# Mutating a nanobody against an AraC family regulator

A glutamine on a helix near the target's N-terminus lies amid the binding site, with a lysine one turn along. The target is an AraC family transcriptional regulator from Bacteroidota, possibly a single domain of it, and the binder is a nanobody (VHH). All structures and outcomes here are model predictions, and none comes from an experiment.

Target sequence: MMVSDTTVQQAAKYILENLDRRGLSVHEVARAVYISERQFYRHLKKTTGMTPYLFIQKIRLQEAKHLADEKAVDSIEELARSVGYTRADHFVHLFSRKFGRHPQDILDS

Starting nanobody: QVQLQESGGGLVQAGGSLRLSCAASGSAVSKNDVTWYRQAPGKQREWVATMYSRGVALYASSVEGRFTLSRDNAKNTVYLQMNSLKPEDTAVYYCNLQKGSAHYWGQGTQVTVSS

Modelled complex:
């Protein structure tokens, strides 16, 4: 098992490409970049300061902000689903905390 | 062939700013992922930030809020704006372009932040 300089970047790429898939998990991401879950946890914490759970959440919310800025979806419900949230109210809470704006305000702007 | 040229490094006092450039030839920055890494003496090279081809930028927690990626597709260049610099940001900064499974690296540019 080898951790390389590009492992974090590759993990993020895999997550971005698979955000809306049911079953996207830390195990799946680690597998996609050819390392063990233990190596992934250690490396991700060292290089980003985050747990894998928080790293995935960060990527989901950043992609949601991108989709909203591009007006790529028509509703908050679709936005949440596009980035892997089944509960729109939970998604709105996390998004608003991170970006300081309600996602509907971005979609309407 | 893909070639990368970093520039914009230098010596700056803590709290200051620098803008690094990664100019690419042989492939478009808008169609590929472009990543900044840095390596301080005696330390492992670490991921700093990535501009993904789709336009999403991600940052290491140590630089988030202080560093900003942008790109100028007409100049085929990715920029790293570094604000509120700290002595611990001192490192050689490397640009990486990923095209498919291939990675291309620049020569690096030195950033030195004095107290």
């Amino acid at each position: 098992m080898m951790v390389s300089d590009t492992t974090v970047q590759q993990a993020a790429k895999y997550i971005l490409e698979n955000l809306d898939r049911r079953g996207l998990s830390v195990h799946e991401v680690a597998r996609a970049v050819y390392i063990s879950e233990r190596q992934f946890y250690r490396h991700l914490k060292k290089t980003t300061g985050m747990t894998p759970y928080l790293f995935i959440q960060k990527i989901r919310l950043q992609e949601a902000k991108h989709l909203a800025d591009e007006k790529a979806v028509d509703s908050i419900e679709e936005l949440a689903r596009s980035v892997g949230y089944t509960r729109a109210d939970h998604f709105v809470h996390l998004f608003s905390r991170k970006f300081g704006r309600h996602p509907q305000d971005i979609l309407d702007s | 062939q893909v070639q990368l040229q970093e520039s914009g490094g230098g010596l700056v006092q803590a709290g200051g700013s620098l803008r690094l450039s990664c100019a690419a030839s042989g492939s478009a920055v808008s169609k590929n992922d472009v990543t900044w890494y840095r390596q301080a003496p005696g330390k492992q090279r670490e991921w700093v930030a990535t501009m993904y081809s789709r336009g999403v930028a991600l940052y290491a927690s140590s630089v988030e809020g202080r560093f900003t990626l942008s790109r100028d597709n007409a100049k085929n260049t990715v920029y790293l704006q570094m604000n509120s610099l700290k002595p611990e940001d001192t490192a050689v900064y490397y640009c990486n372009l990923q095209k498919g499974s291939a990675h291309y690296w620049g020569q690096g540019t030195q950033v030195t932040v004095s107290s």

Numbering is sequential along each chain, without an antibody scheme. Each candidate is made from the current lead and compared with it, beginning with the starting nanobody.

## Y52R

Q: Does Y52R tend to improve or spoil binding?

A: It is predicted to spoil it badly. In CDR2, Y52 lies against target Q9, A12, K13 and L16 and hydrogen-bonds to Q9's backbone. With arginine, no reliable pose emerges. A flexible cation probably suits neither this largely nonpolar patch nor the neighboring lysine.

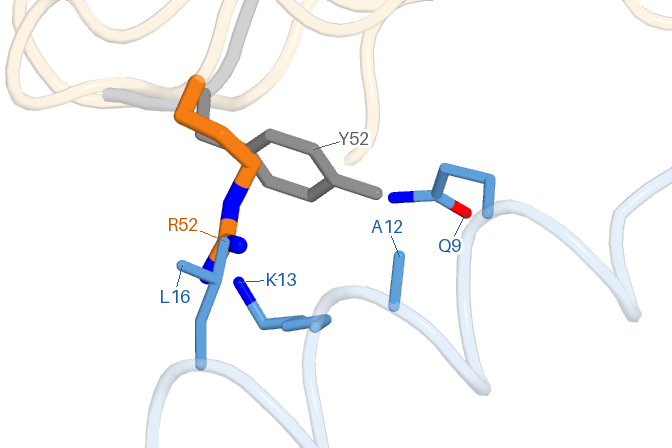
Y52R laid onto the earlier pose near Q9, A12, K13 and L16, with the old side chain gray, the new one orange and target residues blue. Dashes in these pictures mark polar contacts in a single prediction; the text follows the consensus of the predictions, so the two can differ.

## T50R

Q: Is this binder improved by T50R?

A: It appears not; predicted binding worsens. T50 in CDR2 rests on target Q9. Arginine keeps that contact and forms a salt bridge with target D5, but the pose shifts and framework R45 loses its own bridge to D5. The long side chain seems to displace an existing partner.

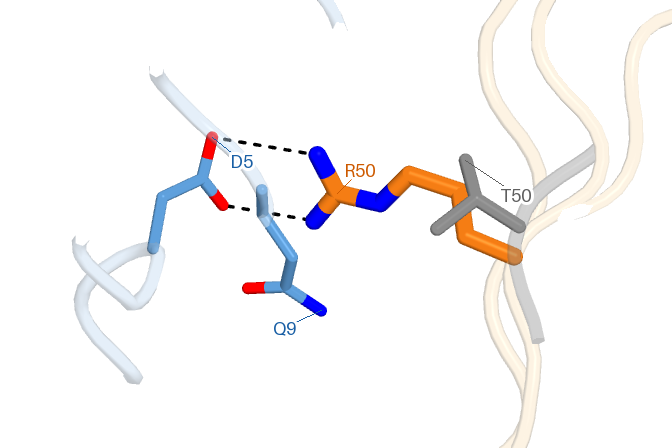
T50R with target D5 and Q9.

## T50L

Q: Does T50L confer improved recognition of the target?

A: No, modelled recognition worsens. Leucine gives up threonine's packing on target Q9 and only grazes A12. Despite new hydrogen bonds from binder T35 and Y37, the larger, nonpolar side chain apparently fits less well.

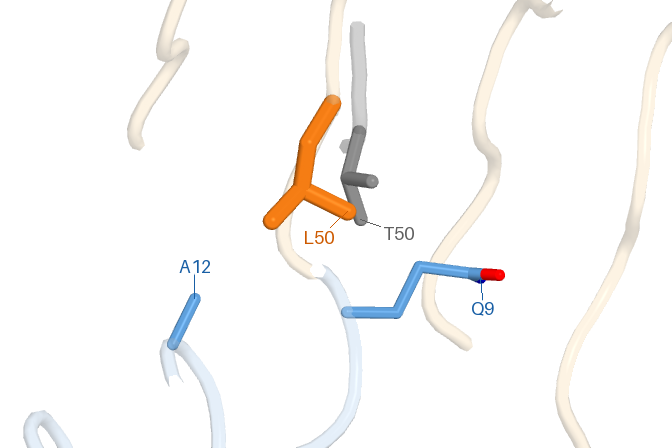
T50L with target Q9 and A12.

## Y52F

Q: Does Y52F help or hurt binding?

A: It is predicted to help. Removing the hydroxyl costs the hydrogen bond to target Q9, but the ring stays on A12, K13 and L16, and binder L58 gains contact with target K58. Ring packing seems to matter more than that bond. Y52F joins the current lead.

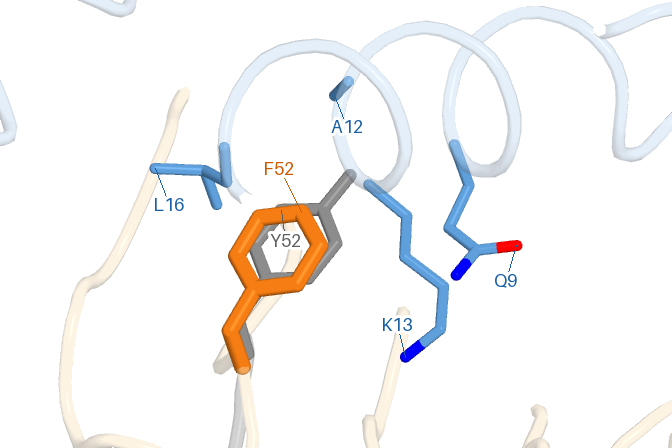
Y52F with target Q9, A12, K13 and L16.

## T35L/R54F

Q: Is the binder improved by T35L/R54F?

A: It appears not; predicted binding is far worse. Previously, T35 in CDR1 just brushes target Q9, and R54 in CDR2 pairs with target E63. Both polar side chains become hydrophobic, and the model finds no dependable pose. Either mutation could be responsible.

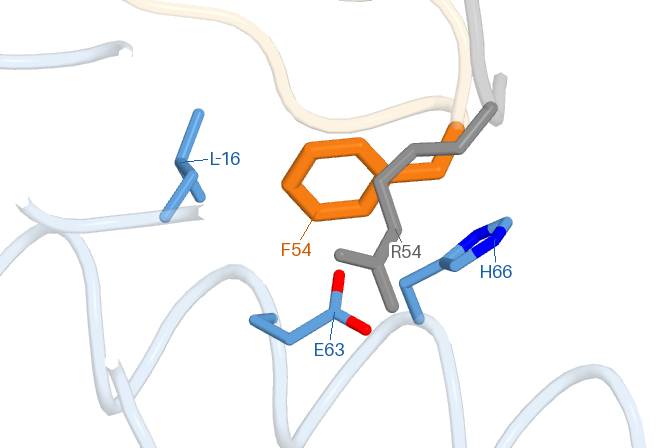
R54F with target L16, E63 and H66.

## D33E

Q: Does D33E confer better recognition?

A: Yes, computed recognition improves. Both acids at this CDR1 position form a salt bridge with target K13. With glutamate, binder Y37 gains a hydrogen bond to target Q9, and T50 and F52 pack against it too. The extra methylene may let the binder settle around Q9 while holding the bridge. D33E is carried forward.

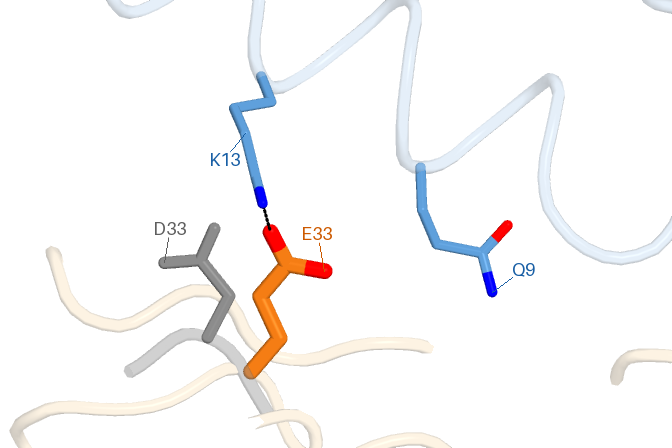
D33E with target Q9 and K13.

## E33D/A102S

Q: Does E33D/A102S tend to improve or spoil binding?

A: It tends to spoil it in the prediction. Aspartate still bridges to target K13 and adds a hydrogen bond to Q9, but binder Y37 and F52 lose their Q9 contacts. Position 102 in CDR3 has no lasting contact either way. The earlier gain from D33E makes its reversal the likelier cause.

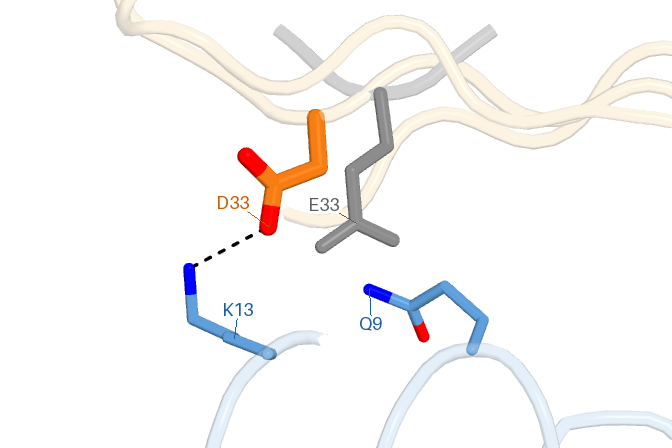
E33D with target Q9 and K13.

## T50S/L58K

Q: Is the binder improved by T50S/L58K?

A: It appears not; modelled binding weakens. Serine loses threonine's contact with target Q9. L58 in CDR2 packs on target F55 and I59, whereas lysine pairs with target E70 in a different pose. Burying a charge on that hydrophobic patch would be costly, though the two effects cannot be separated.

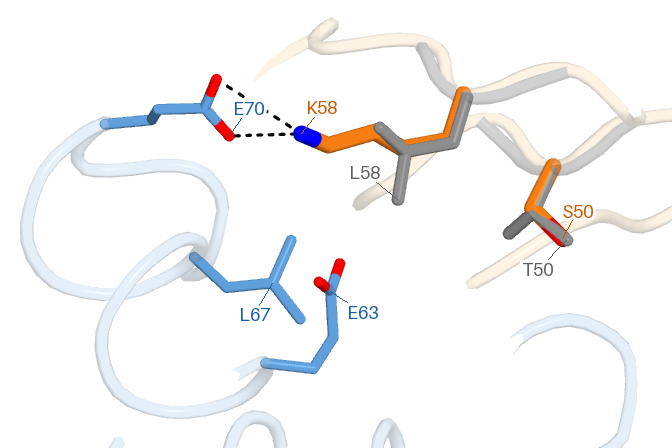
T50S/L58K with target E63, L67 and E70, the old binder laid onto the new pose.

## A102S

Q: Does A102S alone confer improved recognition?

A: No; predicted recognition is essentially unaffected. Neither alanine nor serine engages the target steadily, and the current lead stays. This points to E33D as the source of the loss in E33D/A102S.

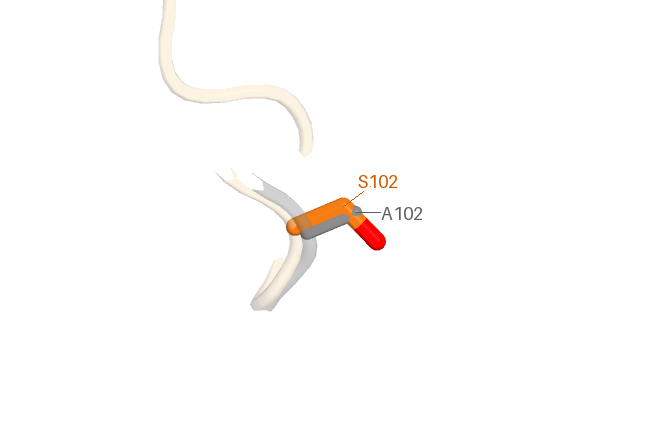
A102S, with no target residue close enough to draw.

## F52H

Q: Does F52H strengthen or weaken binding?

A: It is expected to weaken it greatly. Phenylalanine covers target Q9, A12 and L16, while histidine keeps only L16. New hydrogen bonds to Q9 from binder T35 and N96 do not compensate. The smaller, more polar ring is probably a poor cover for this patch.

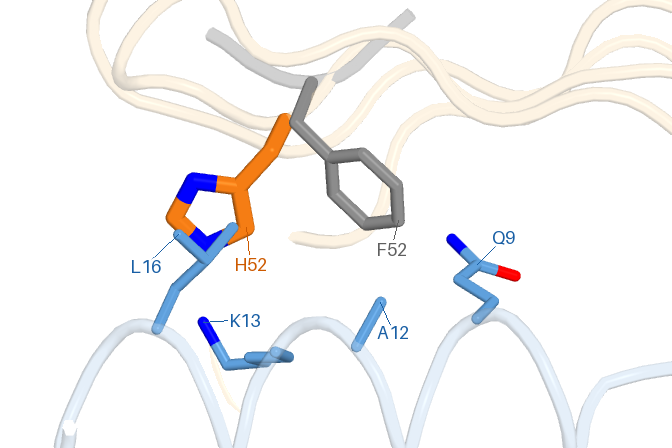
F52H with target Q9, A12, K13 and L16.

## E33Q/R54G

Q: Is the binder improved by E33Q/R54G?

A: It appears not; computed binding worsens. Glutamine packs on target Q9 but cannot form the salt bridge with K13. Glycine loses the bridge to target E63 and scarcely reaches H66. Two charge pairs vanish together, so the share of each is unknown.

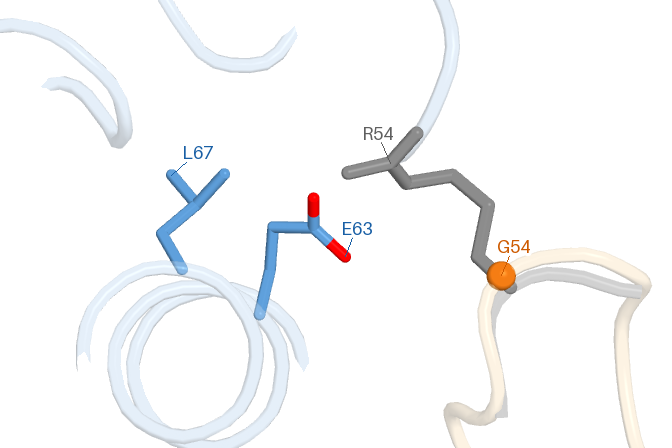
R54G with target E63 and L67.

## Q98E

Q: Does Q98E confer improved recognition?

A: No; modelled recognition is about the same. In the current lead, Q98 in CDR3 has no persistent contact, while glutamate bridges to target K13. That lysine already pairs with binder E33, so a second acid may add little. The mutation is not kept.

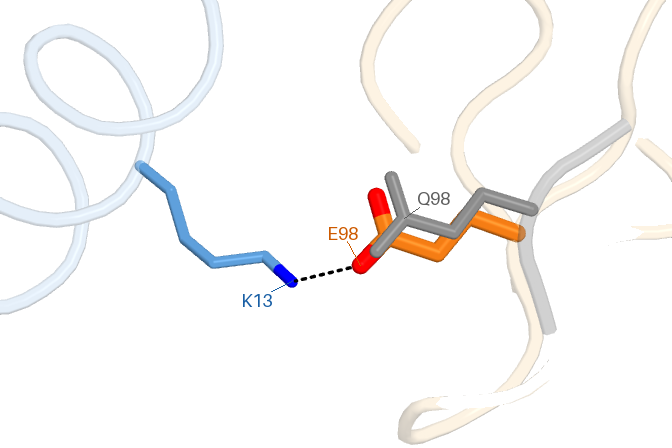
Q98E with target K13.

## T35N/A57L

Q: Does T35N/A57L tend to improve or spoil binding?

A: It is predicted to improve it. T35 hardly reaches target Q9, whereas asparagine hydrogen-bonds to it, a natural pairing of two amides. Binder E33 and W47 also gain packing on Q9. Position 57 in CDR2 keeps its backbone hydrogen bond to target Q62. Neither mutation is tested alone, and both enter the current lead.

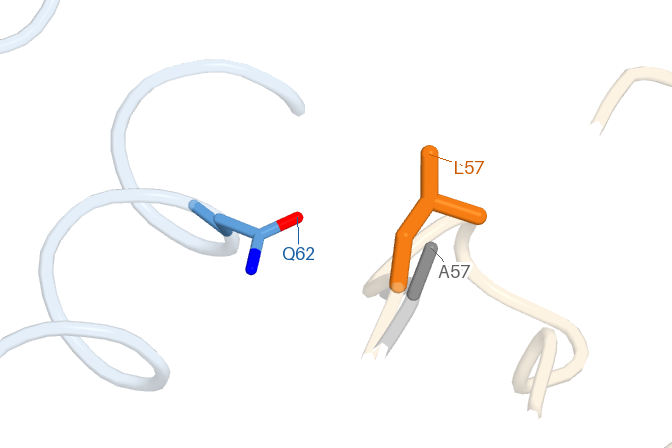
A57L with target Q62.

## R54V/V56I

Q: Is the binder improved by R54V/V56I?

A: It appears not; predicted binding declines. Valine at 54 still touches target H66 but loses the backbone hydrogen bond to it and the salt bridge with E63. Isoleucine at 56, also in CDR2, extends its packing from target Q62 to L16 and E63. The added packing may not repay the lost polar bonds.

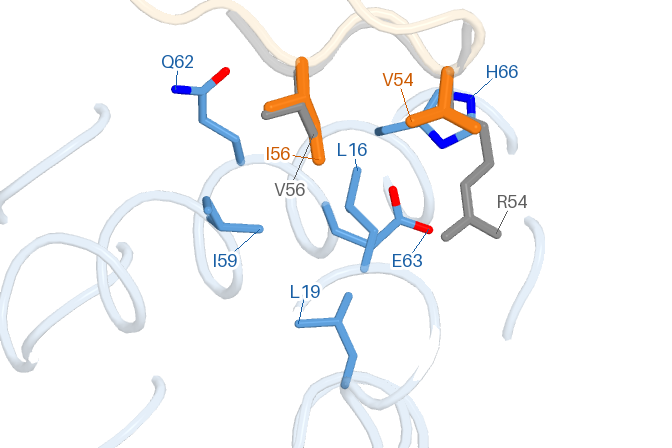
R54V/V56I with target L16, L19, I59, Q62, E63 and H66.

## F52N/R54T

Q: Does F52N/R54T confer improved recognition?

A: No, computed recognition falls sharply, and no credible pose remains. Small polar side chains replace both the ring on target Q9, A12 and L16 and the arginine at E63 and H66. The outcome fits the earlier losses at both positions without isolating either.

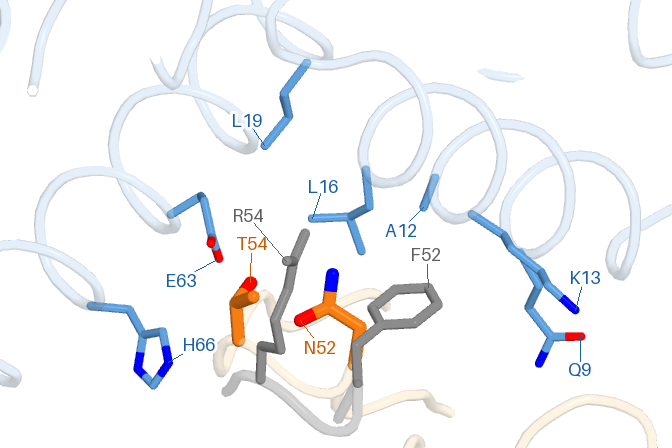
F52N/R54T with target Q9, A12, K13, L16, L19, E63 and H66.

## V56L/Y59N

Q: Does V56L/Y59N help or hurt binding?

A: It is predicted to hurt. Leucine adds target L16 and I59 to valine's contact with Q62, and position 59 in CDR2 skims target T47 and T48 before and after. However, binder R54 stops packing on target H66, and framework E64 loses its bridge to target K58. Extra bulk at 56 may disturb these contacts, but Y59N could contribute.

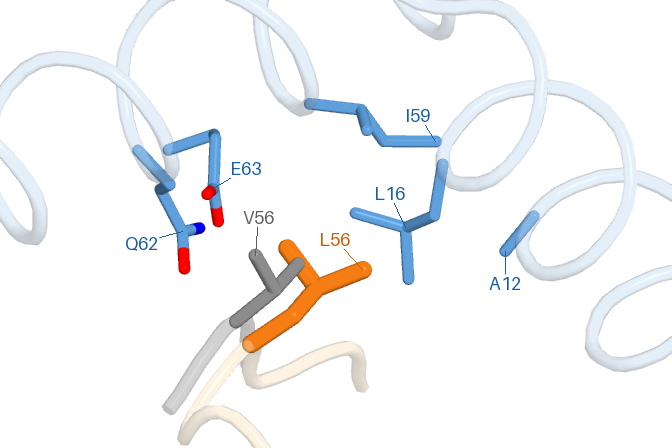
V56L with target A12, L16, I59, Q62 and E63.

## E33R

Q: Is the binder improved by E33R?

A: It appears not; modelled binding is much worse. Glutamate packs on target Q9 and pairs with K13. Arginine, presumably repelled by that lysine, pairs with target D5 instead, and binder Y37 and R45 lose their hold on D5.

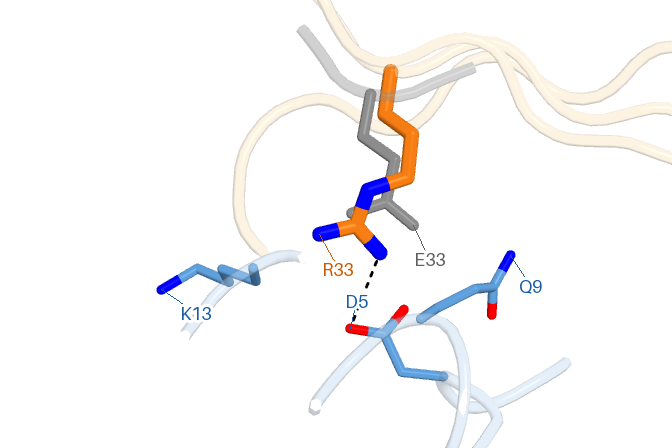
E33R with target D5, Q9 and K13.

## What this target wants from a binder

The best design overall carries D33E/T35N/Y52F/A57L. It is predicted to bind far better than the starting nanobody, with a confidently modelled interface.

Final nanobody: QVQLQESGGGLVQAGGSLRLSCAASGSAVSKNEVNWYRQAPGKQREWVATMFSRGVLLYASSVEGRFTLSRDNAKNTVYLQMNSLKPEDTAVYYCNLQKGSAHYWGQGTQVTVSS

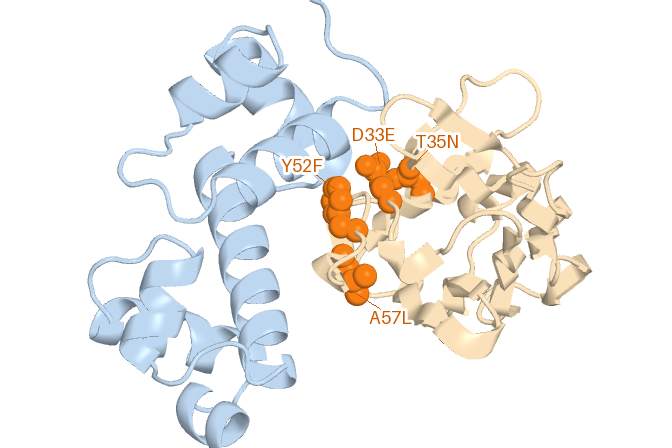
The whole final complex, with the target pale blue, the binder pale orange and side chains that differ from the start as orange spheres.

The predictions favor a binder that surrounds target Q9. Phenylalanine at 52 covers Q9, A12 and L16, and threonine at 50 fits beside Q9. Binder N35 and Y37 hydrogen-bond to Q9, while W47 packs on target V8, Q9 and T48. Position 33 does best with an acid facing target K13, preferably glutamate.

Around that center, the favored design pairs binder R45 with target D5, R54 with target E63, and E64 with target K58. Binder V56 and the backbone of L57 meet target Q62, and hydrophobic L58 rests on target F55. Every candidate replacing R54, V56 or L58 fares worse, though always with a second mutation present.

The predictions argue against arginine at 33, 50 or 52, histidine at 52, and leucine at 50. The CDR3 mutations at 98 and 102 offer no gain. An added salt bridge is no guarantee of better predicted binding, especially when it displaces one already there.